# Mutating a minibinder against a CRM domain protein

The target is a CRM domain-containing protein, of a family known for binding RNA, and the sequence here may be just one domain of it.

Target sequence: MTSKQRSYLKGLAMNIDPIFQIGKSSLTPEITNAVAEALEARELIKITVLKNCLDEINSLAGVLSERTHSQVVQVIGRKIVLYKQAKEENKRKIALPK

Starting binder, 88 residues: HSGEEDREVLRRFLRRLRRLLDRLERLGLRRNDRYFGRKIKAIVVQFRQFEESLEEMDEDEANQLFGILEFRVEDLEEEVEEEIRRRQ

This is the structural model for those sequences.
Amino acid sequence: MTSKQRSYLKGLAMNIDPIFQIGKSSLTPEITNAVAEALEARELIKITVLKNCLDEINSLAGVLSERTHSQVVQVIGRKIVLYKQAKEENKRKIALPK
Amino acid sequence: HSGEEDREVLRRFLRRLRRLLDRLERLGLRRNDRYFGRKIKAIVVQFRQFEESLEEMDEDEANQLFGILEFRVEDLEEEVEEEIRRRQ
């Protein structure tokens, strides 16, 4: 992902509400699978990490992106923005700049 | 936690899910169901498990599972609407 592409995705993410929250149980198979599903449906999602999640947020974002084969666009405050191009062409809605 | 607010949120969710299931039934998609039927059944099973466990869950766990269920219903609704458009 280029700096131009990351900046574009950050701009899109400003208008996205968080879809899921991660609490004290941190990353479970259930939330990880839901994130993978949401990435295929929407390509760009925002997740809230609650204060009772004691994991360091950048490390959590890295693990989650690795498990879902997605890219971390942004970690800001207690929110994580992830991007993954949908596998199904009819679900692809985001055209990244060159 | 606040029982009245939580019950009202749950009632709204149940009504939305019921309307979606009625719509899918009216369109016949549950019966033609290698793909859609499996997704409907999975969501119904998850919803019943959520309902049965709600009073025993801590609030953050309940809110997370509610969010996951809501997303899955919305995603199914979008796939159904897309399938309807393809058939026209």

The site spanned a target strand (Phe20 to Ile22), a helical face running from Glu30 to Arg42, nearby loops, and a stretch around Lys91. The binder met it mainly with helix 3. All structures were modeled, so every binding effect is a prediction rather than a measurement. Each mutant was made from the best design so far and compared with it.

## 1. I68M+E79Y

In binder helix 3, Ile68 rested against the target's Phe20, Ile31 and Ala34, while Glu79 formed a salt bridge with target Lys91. Per the model, binding after I68M+E79Y moved sharply downward. No reliable bound structure emerged. Flexible methionine may have fitted the hydrophobic patch poorly, but neither mutation was tested alone.

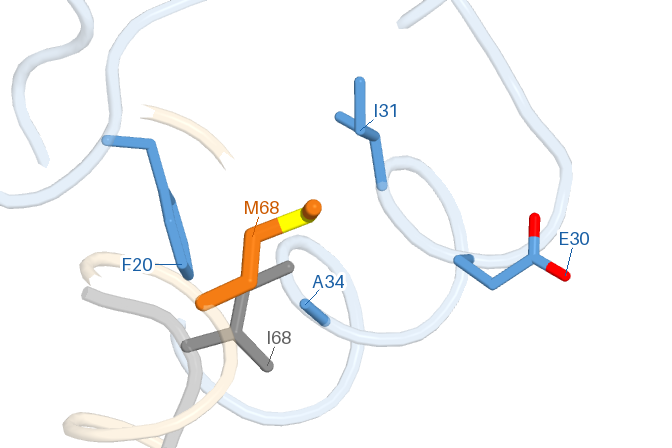
I68M near target Phe20, Glu30, Ile31 and Ala34, with the old side chain gray, the new one orange and target residues blue. In every panel, a dashed line is a polar contact in that particular model; the text counts only contacts that most of the models share.

## 2. F71L

Binder Phe71, in helix 3, lay between the target's strand and helix, touching Ile19, Phe20, Glu37, Ala38, Ala41 and Arg42. Our model estimated that F71L greatly diminished binding. The binder could not be placed with confidence. Leucine is also hydrophobic, so this pocket probably depended on the phenyl ring's particular size and flat shape.

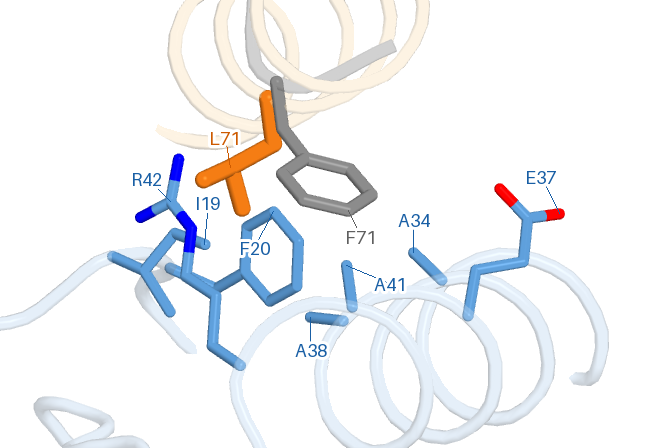
F71L overlaid on the earlier pose, near target Ile19, Phe20, Ala38 and Arg42.

## 3. D60M+I68V

Binder Asp60, in helix 3, leaned on target Leu50 and hydrogen-bonded to Asn52, while Ile68 covered the patch around target Ile31. The D60M+I68V mutant's predicted affinity fell steeply, and its binding mode was uncertain. Methionine lacks aspartate's carboxylate and valine is one carbon smaller than isoleucine, so either could have been responsible.

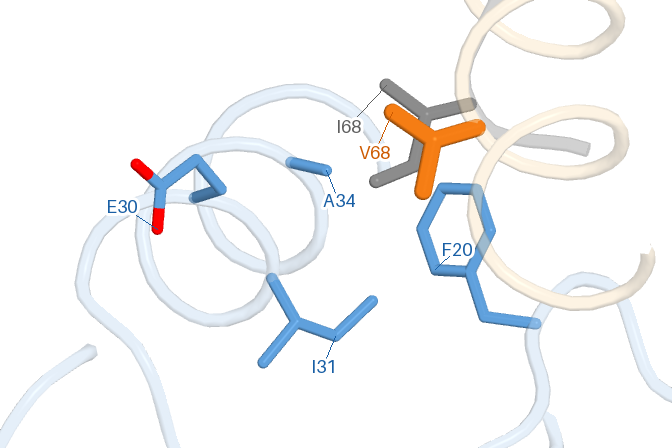
I68V overlaid on the earlier pose, near target Phe20, Ile31 and Ala34.

## 4. N63A+Q64F

In binder helix 3, Asn63 grazed target Gln21, while Gln64 hydrogen-bonded to that residue's backbone and touched Ile31. The bottom line on N63A+Q64F was much poorer predicted binding. The model found no convincing complex. Phenylalanine's side chain cannot replace that hydrogen bond, making Q64F the likelier cause, though it was not isolated.

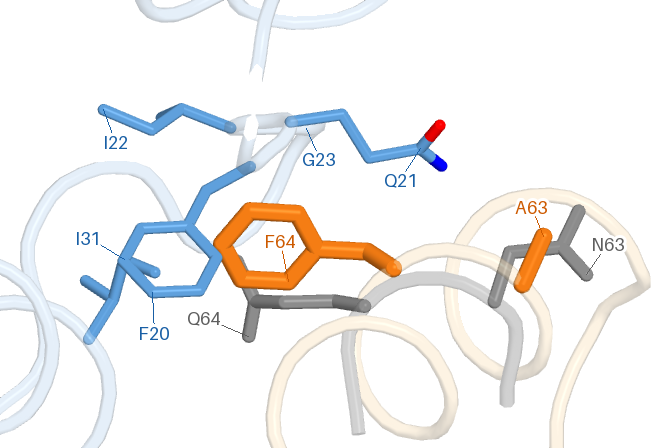
Q64F and N63A overlaid on the earlier pose, near target Phe20, Gln21 and Ile31.

## 5. D60L

This mutant changed only binder Asp60, the partner of target Leu50 and Asn52. The computed effect of D60L on binding was strongly unfavorable, and no dependable pose remained. Leucine might seem a natural neighbor for Leu50, but the result suggested that aspartate's short, polar reach to Asn52 mattered more than added hydrophobicity.

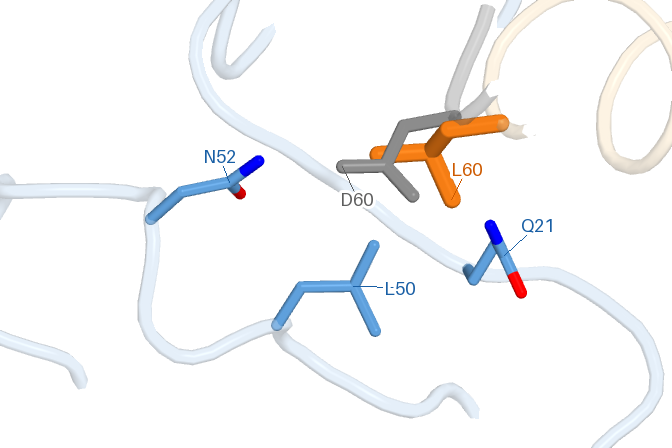
D60L overlaid on the earlier pose, near target Gln21, Leu50 and Asn52.

## 6. R72Y

Binder Arg72, in helix 3, formed a salt bridge with Glu37 on the target helix. Per the model, binding after R72Y dropped a long way. The complex could no longer be modeled reliably. Tyrosine has neither arginine's charge nor its flexible reach, and both probably helped in engaging the glutamate.

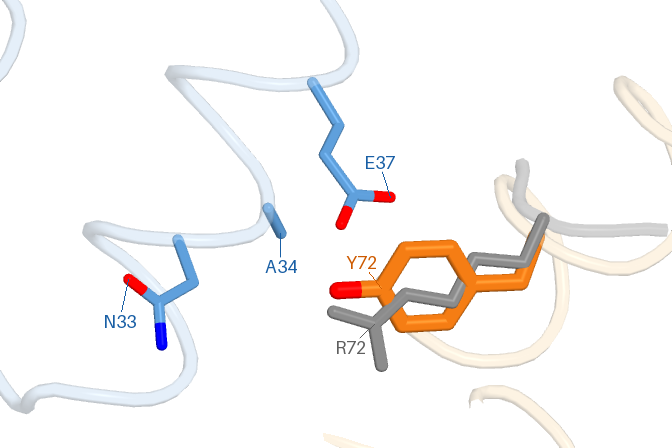
R72Y near target Asn33, Ala34 and Glu37.

## 7. D60Q+Q64D

Binder Asp60 and Gln64 hydrogen-bonded to target Asn52 and the Gln21 backbone, respectively. Our model estimated that D60Q+Q64D severely weakened binding. The binder adopted a different pose, in which Gln60 had no lasting partner and Asp64 formed a salt bridge with the target's Lys79. That new pairing apparently could not replace the original arrangement, even though both positions stayed polar.

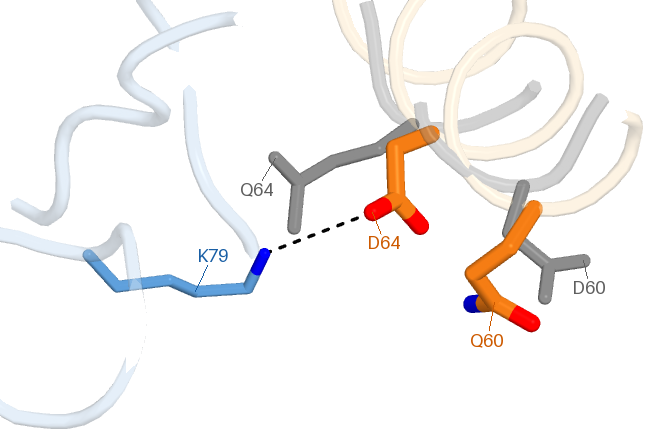
Q64D and D60Q with target Lys79, the old binder overlaid on the new pose.

## 8. R72K+R86K

Binder Arg72 paired with target Glu37, and Arg86, late in helix 3, brushed target Asn90. The R72K+R86K mutant's predicted affinity decreased. Lys72 kept the salt bridge, but Lys86 made no persistent contact, and binder Phe71 lost touch with target Ile19. Arginine's broad guanidinium group may have seated the helix better, although the two mutations could not be separated.

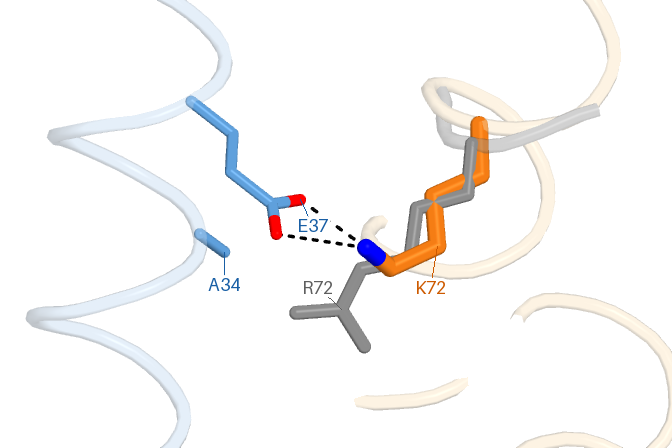
R72K near target Ala34 and Glu37.

## 9. E79L

Binder Glu79 formed a salt bridge with target Lys91, away from the Phe71 pocket. The bottom line on E79L was improved predicted binding, and this mutant became the best design so far. Leu79 only skimmed Lys91, so the contacts did not explain the gain. Exposed salt bridges often contribute little, and leucine's strong helix preference may have helped.

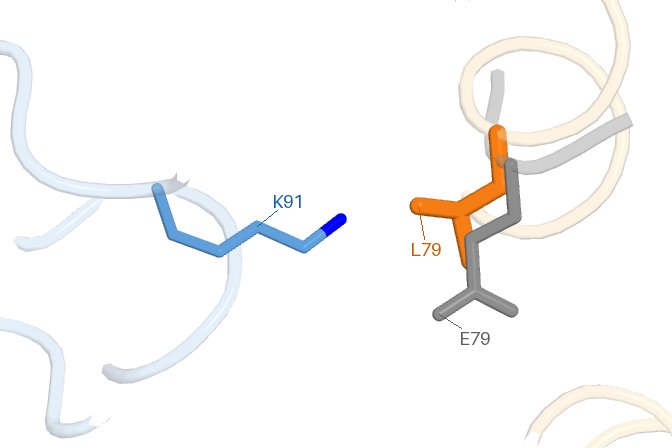
E79L beside target Lys91.

## 10. F71H+L79Q

Binder Phe71 filled the pocket beside target Phe20, and the newly adopted Leu79 lay lightly against target Lys91. The modeled effect of F71H+L79Q on binding was highly unfavorable. No trustworthy pose was found. Histidine's smaller, polar ring probably suited the pocket poorly, but losing Leu79 may also have contributed.

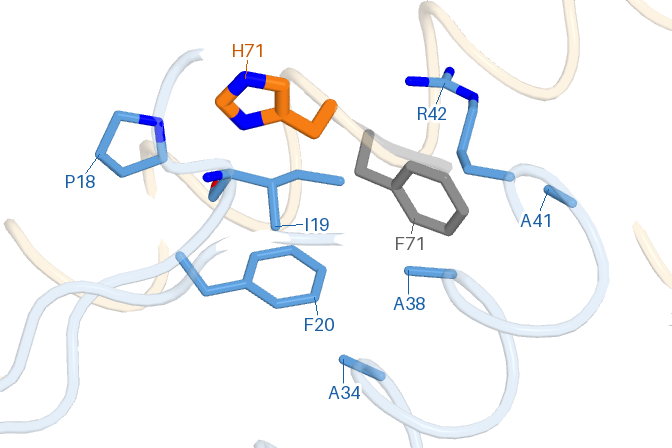
F71H overlaid on the earlier pose, near target Ile19, Phe20, Ala38 and Arg42.

## 11. D58Q+R72H

Binder Asp58, in the loop before helix 3, formed a salt bridge with target Lys24, as Arg72 did with target Glu37. Per the model, binding after D58Q+R72H moved far downward, leaving the binder's placement unresolved. Glutamine is neutral and histidine mostly so, and losing either charge pair could have been costly.

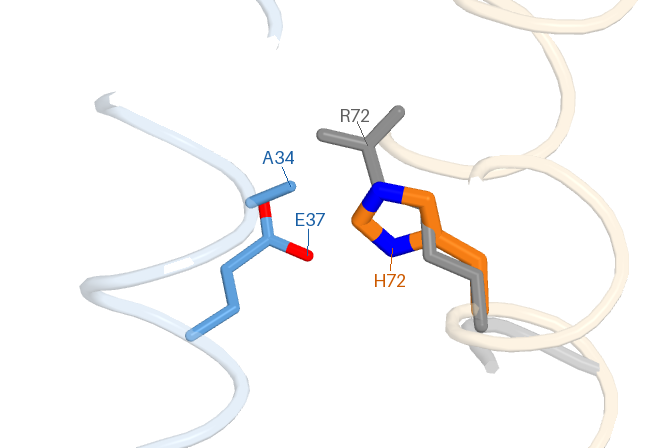
R72H overlaid on the earlier pose, near target Ala34 and Glu37.

## 12. Y35F

Tyr35, in binder helix 2, hydrogen-bonded to target Lys91. Our model estimated that Y35F left binding about the same, and the mutation was not kept. Without the hydroxyl, Phe35 made only glancing contact with Lys91, suggesting that the hydrogen bond had been worth little.

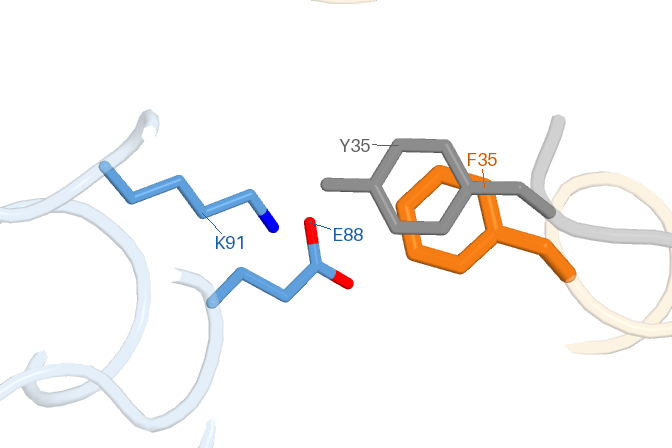
Y35F near target Glu88 and Lys91.

## 13. D33Y+I40Y

Neither Asp33, in a binder loop, nor Ile40, in helix 2, touched the target consistently. The D33Y+I40Y mutant's predicted affinity was roughly maintained, and the pair was set aside. Neither tyrosine found a stable partner, so the added aromatic surface presumably had nothing on the target to bury against.

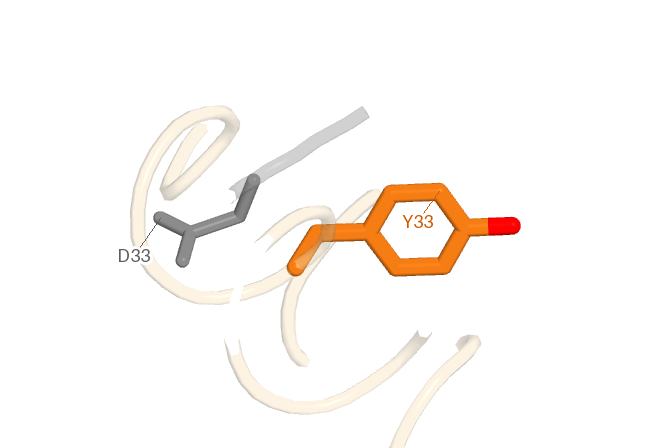
D33Y with the old binder overlaid on the new pose and no target residue close enough to draw.

## 14. F71Y

This mutation added just a hydroxyl to binder Phe71, the ring lodged among target Phe20, Ala38, Ala41 and their neighbors. The bottom line on F71Y was far poorer predicted binding. The model settled on no credible complex. Being aromatic was apparently not enough, and the pocket may have lacked room or a polar partner for the hydroxyl.

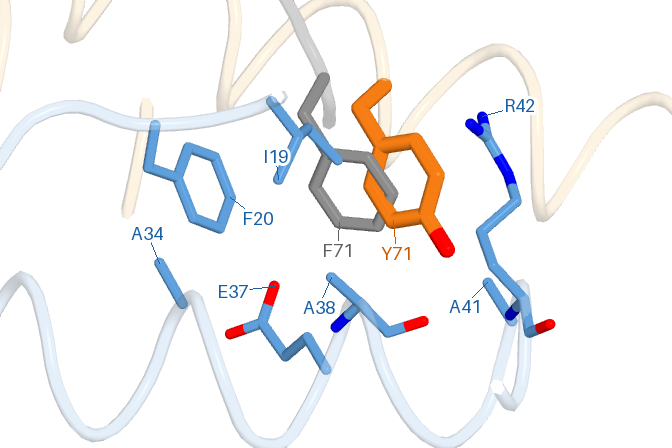
F71Y overlaid on the earlier pose, near target Ile19, Phe20, Ala38 and Ala41.

## 15. E82G

In the best design so far, Glu82 of binder helix 3 formed a salt bridge with target Lys91. The computed effect of E82G on binding was essentially null, and Glu82 stayed. Gly82 held no regular contact with the target, so this bridge, too, seemed dispensable.

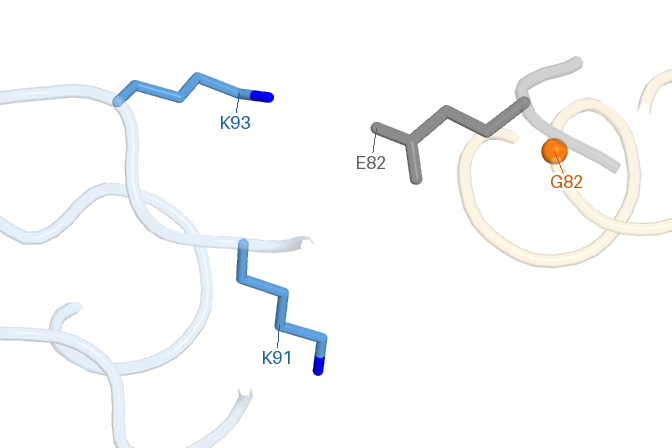
E82G near target Lys91 and Lys93.

## 16. N63L+F71M

Binder Asn63 sat at the fringe of target Gln21, while Phe71 occupied the pocket between strand and helix. Per the model, binding after N63L+F71M declined steeply, with no well-defined pose. Flexible methionine probably could not reproduce the ring's fit. That matched the other substitutions at position 71, though a contribution from N63L could not be excluded.

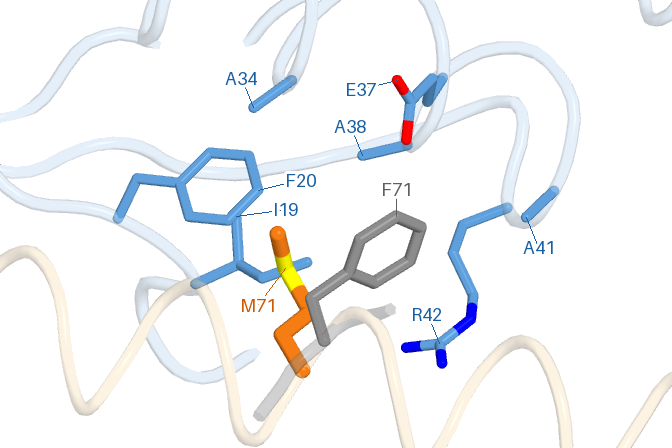
F71M overlaid on the earlier pose, near target Ile19, Phe20, Ala38 and Arg42.

## 17. E82D

This mutation shortened binder Glu82, the partner of target Lys91, while keeping its charge. Our model estimated that E82D did not appreciably change binding, so it was not adopted. Asp82 failed to sustain the salt bridge. As with glycine, losing that interaction appeared to cost little.

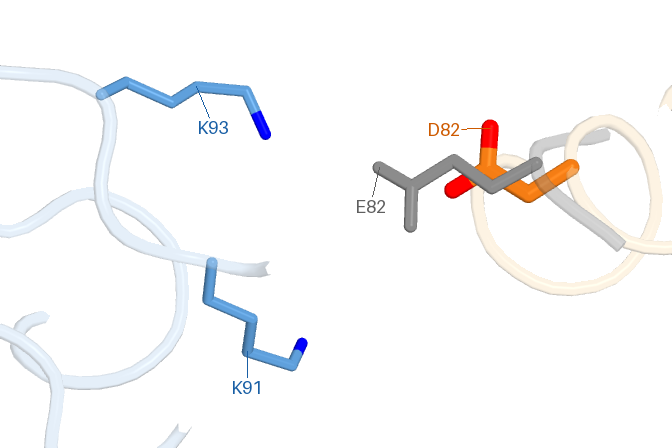
E82D near target Lys91 and Lys93.

## 18. Y35K+G67Q

Binder Tyr35 hydrogen-bonded to target Lys91, and Gly67, in helix 3, made only faint contact with target Phe20. The Y35K+G67Q mutant's predicted affinity increased, and it became the best design so far, with Leu79 retained.

Lys35 formed a salt bridge with target Glu88. Gln67 nestled against target Phe20 and Gln21 and hydrogen-bonded to the Gln21 backbone. Glutamine plausibly filled space that glycine had left empty, and it also favors helices more. Neither mutation was tested alone, so the credit belonged to the pair.

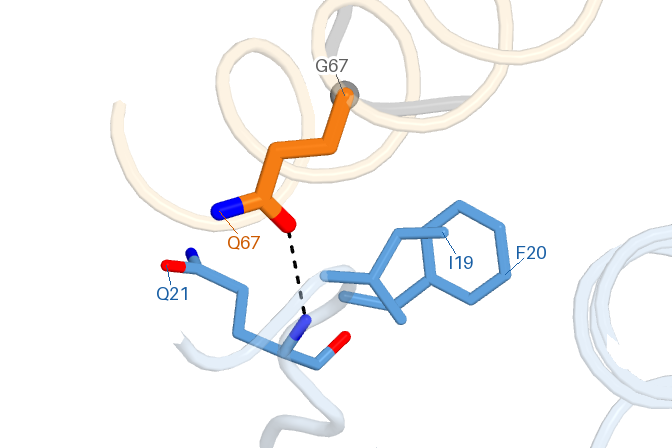
G67Q near target Ile19, Phe20 and Gln21.

## 19. Q49E+E83A

Gln49, in binder helix 2, just reached target Glu30, while Glu83, in helix 3, had no consistent target partner. The bottom line on Q49E+E83A was predicted binding largely unaffected, and neither mutation was kept. Glu49 put a negative charge near Glu30, and Ala83 stayed out of contact. Any repulsion was probably weak at this edge, or offset by the alanine.

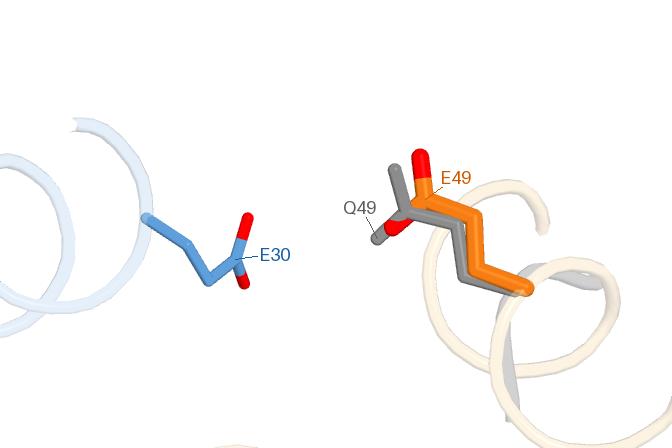
Q49E beside target Glu30.

## The final design

The best design overall was mutant 18, carrying Y35K+G67Q+E79L. It was predicted to bind far better than the starting design, with a confidently modeled interface.

Final sequence: HSGEEDREVLRRFLRRLRRLLDRLERLGLRRNDRKFGRKIKAIVVQFRQFEESLEEMDEDEANQLFQILEFRVEDLEELVEEEIRRRQ

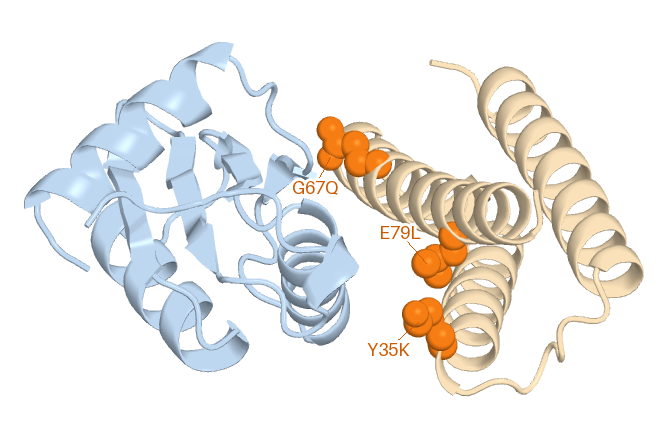
The whole final complex, with the target pale blue, the binder pale orange and side chains that differ from the start as orange spheres.

## What this target wants from a binder

The predictions favored an interface carried by binder helix 3, with phenylalanine at 71 in the pocket between the target's strand and helix. Beside it, Ile68 covered target Phe20, Ile31 and Ala34, although it was only ever changed alongside other residues.

Around that core, the predictions favored specific polar side chains: aspartate at 60 for target Asn52, arginine at 72 for Glu37, and glutamines at 64 and 67 for the Gln21 backbone. Binder Asp58 and Lys35 added salt bridges to target Lys24 and Glu88. Of these, only positions 60 and 72 had their final residues tested by single mutations. Near target Lys91, leucine was preferred to glutamate at binder position 79, and the polar contacts from Tyr35 and Glu82 appeared expendable.

The predictions argued against replacing Phe71, even with leucine or tyrosine, and against trading the polar contacts at 60, 64 or 72 for hydrophobic or aromatic bulk. They also offered no reward for adding aromatic rings where the target was out of reach.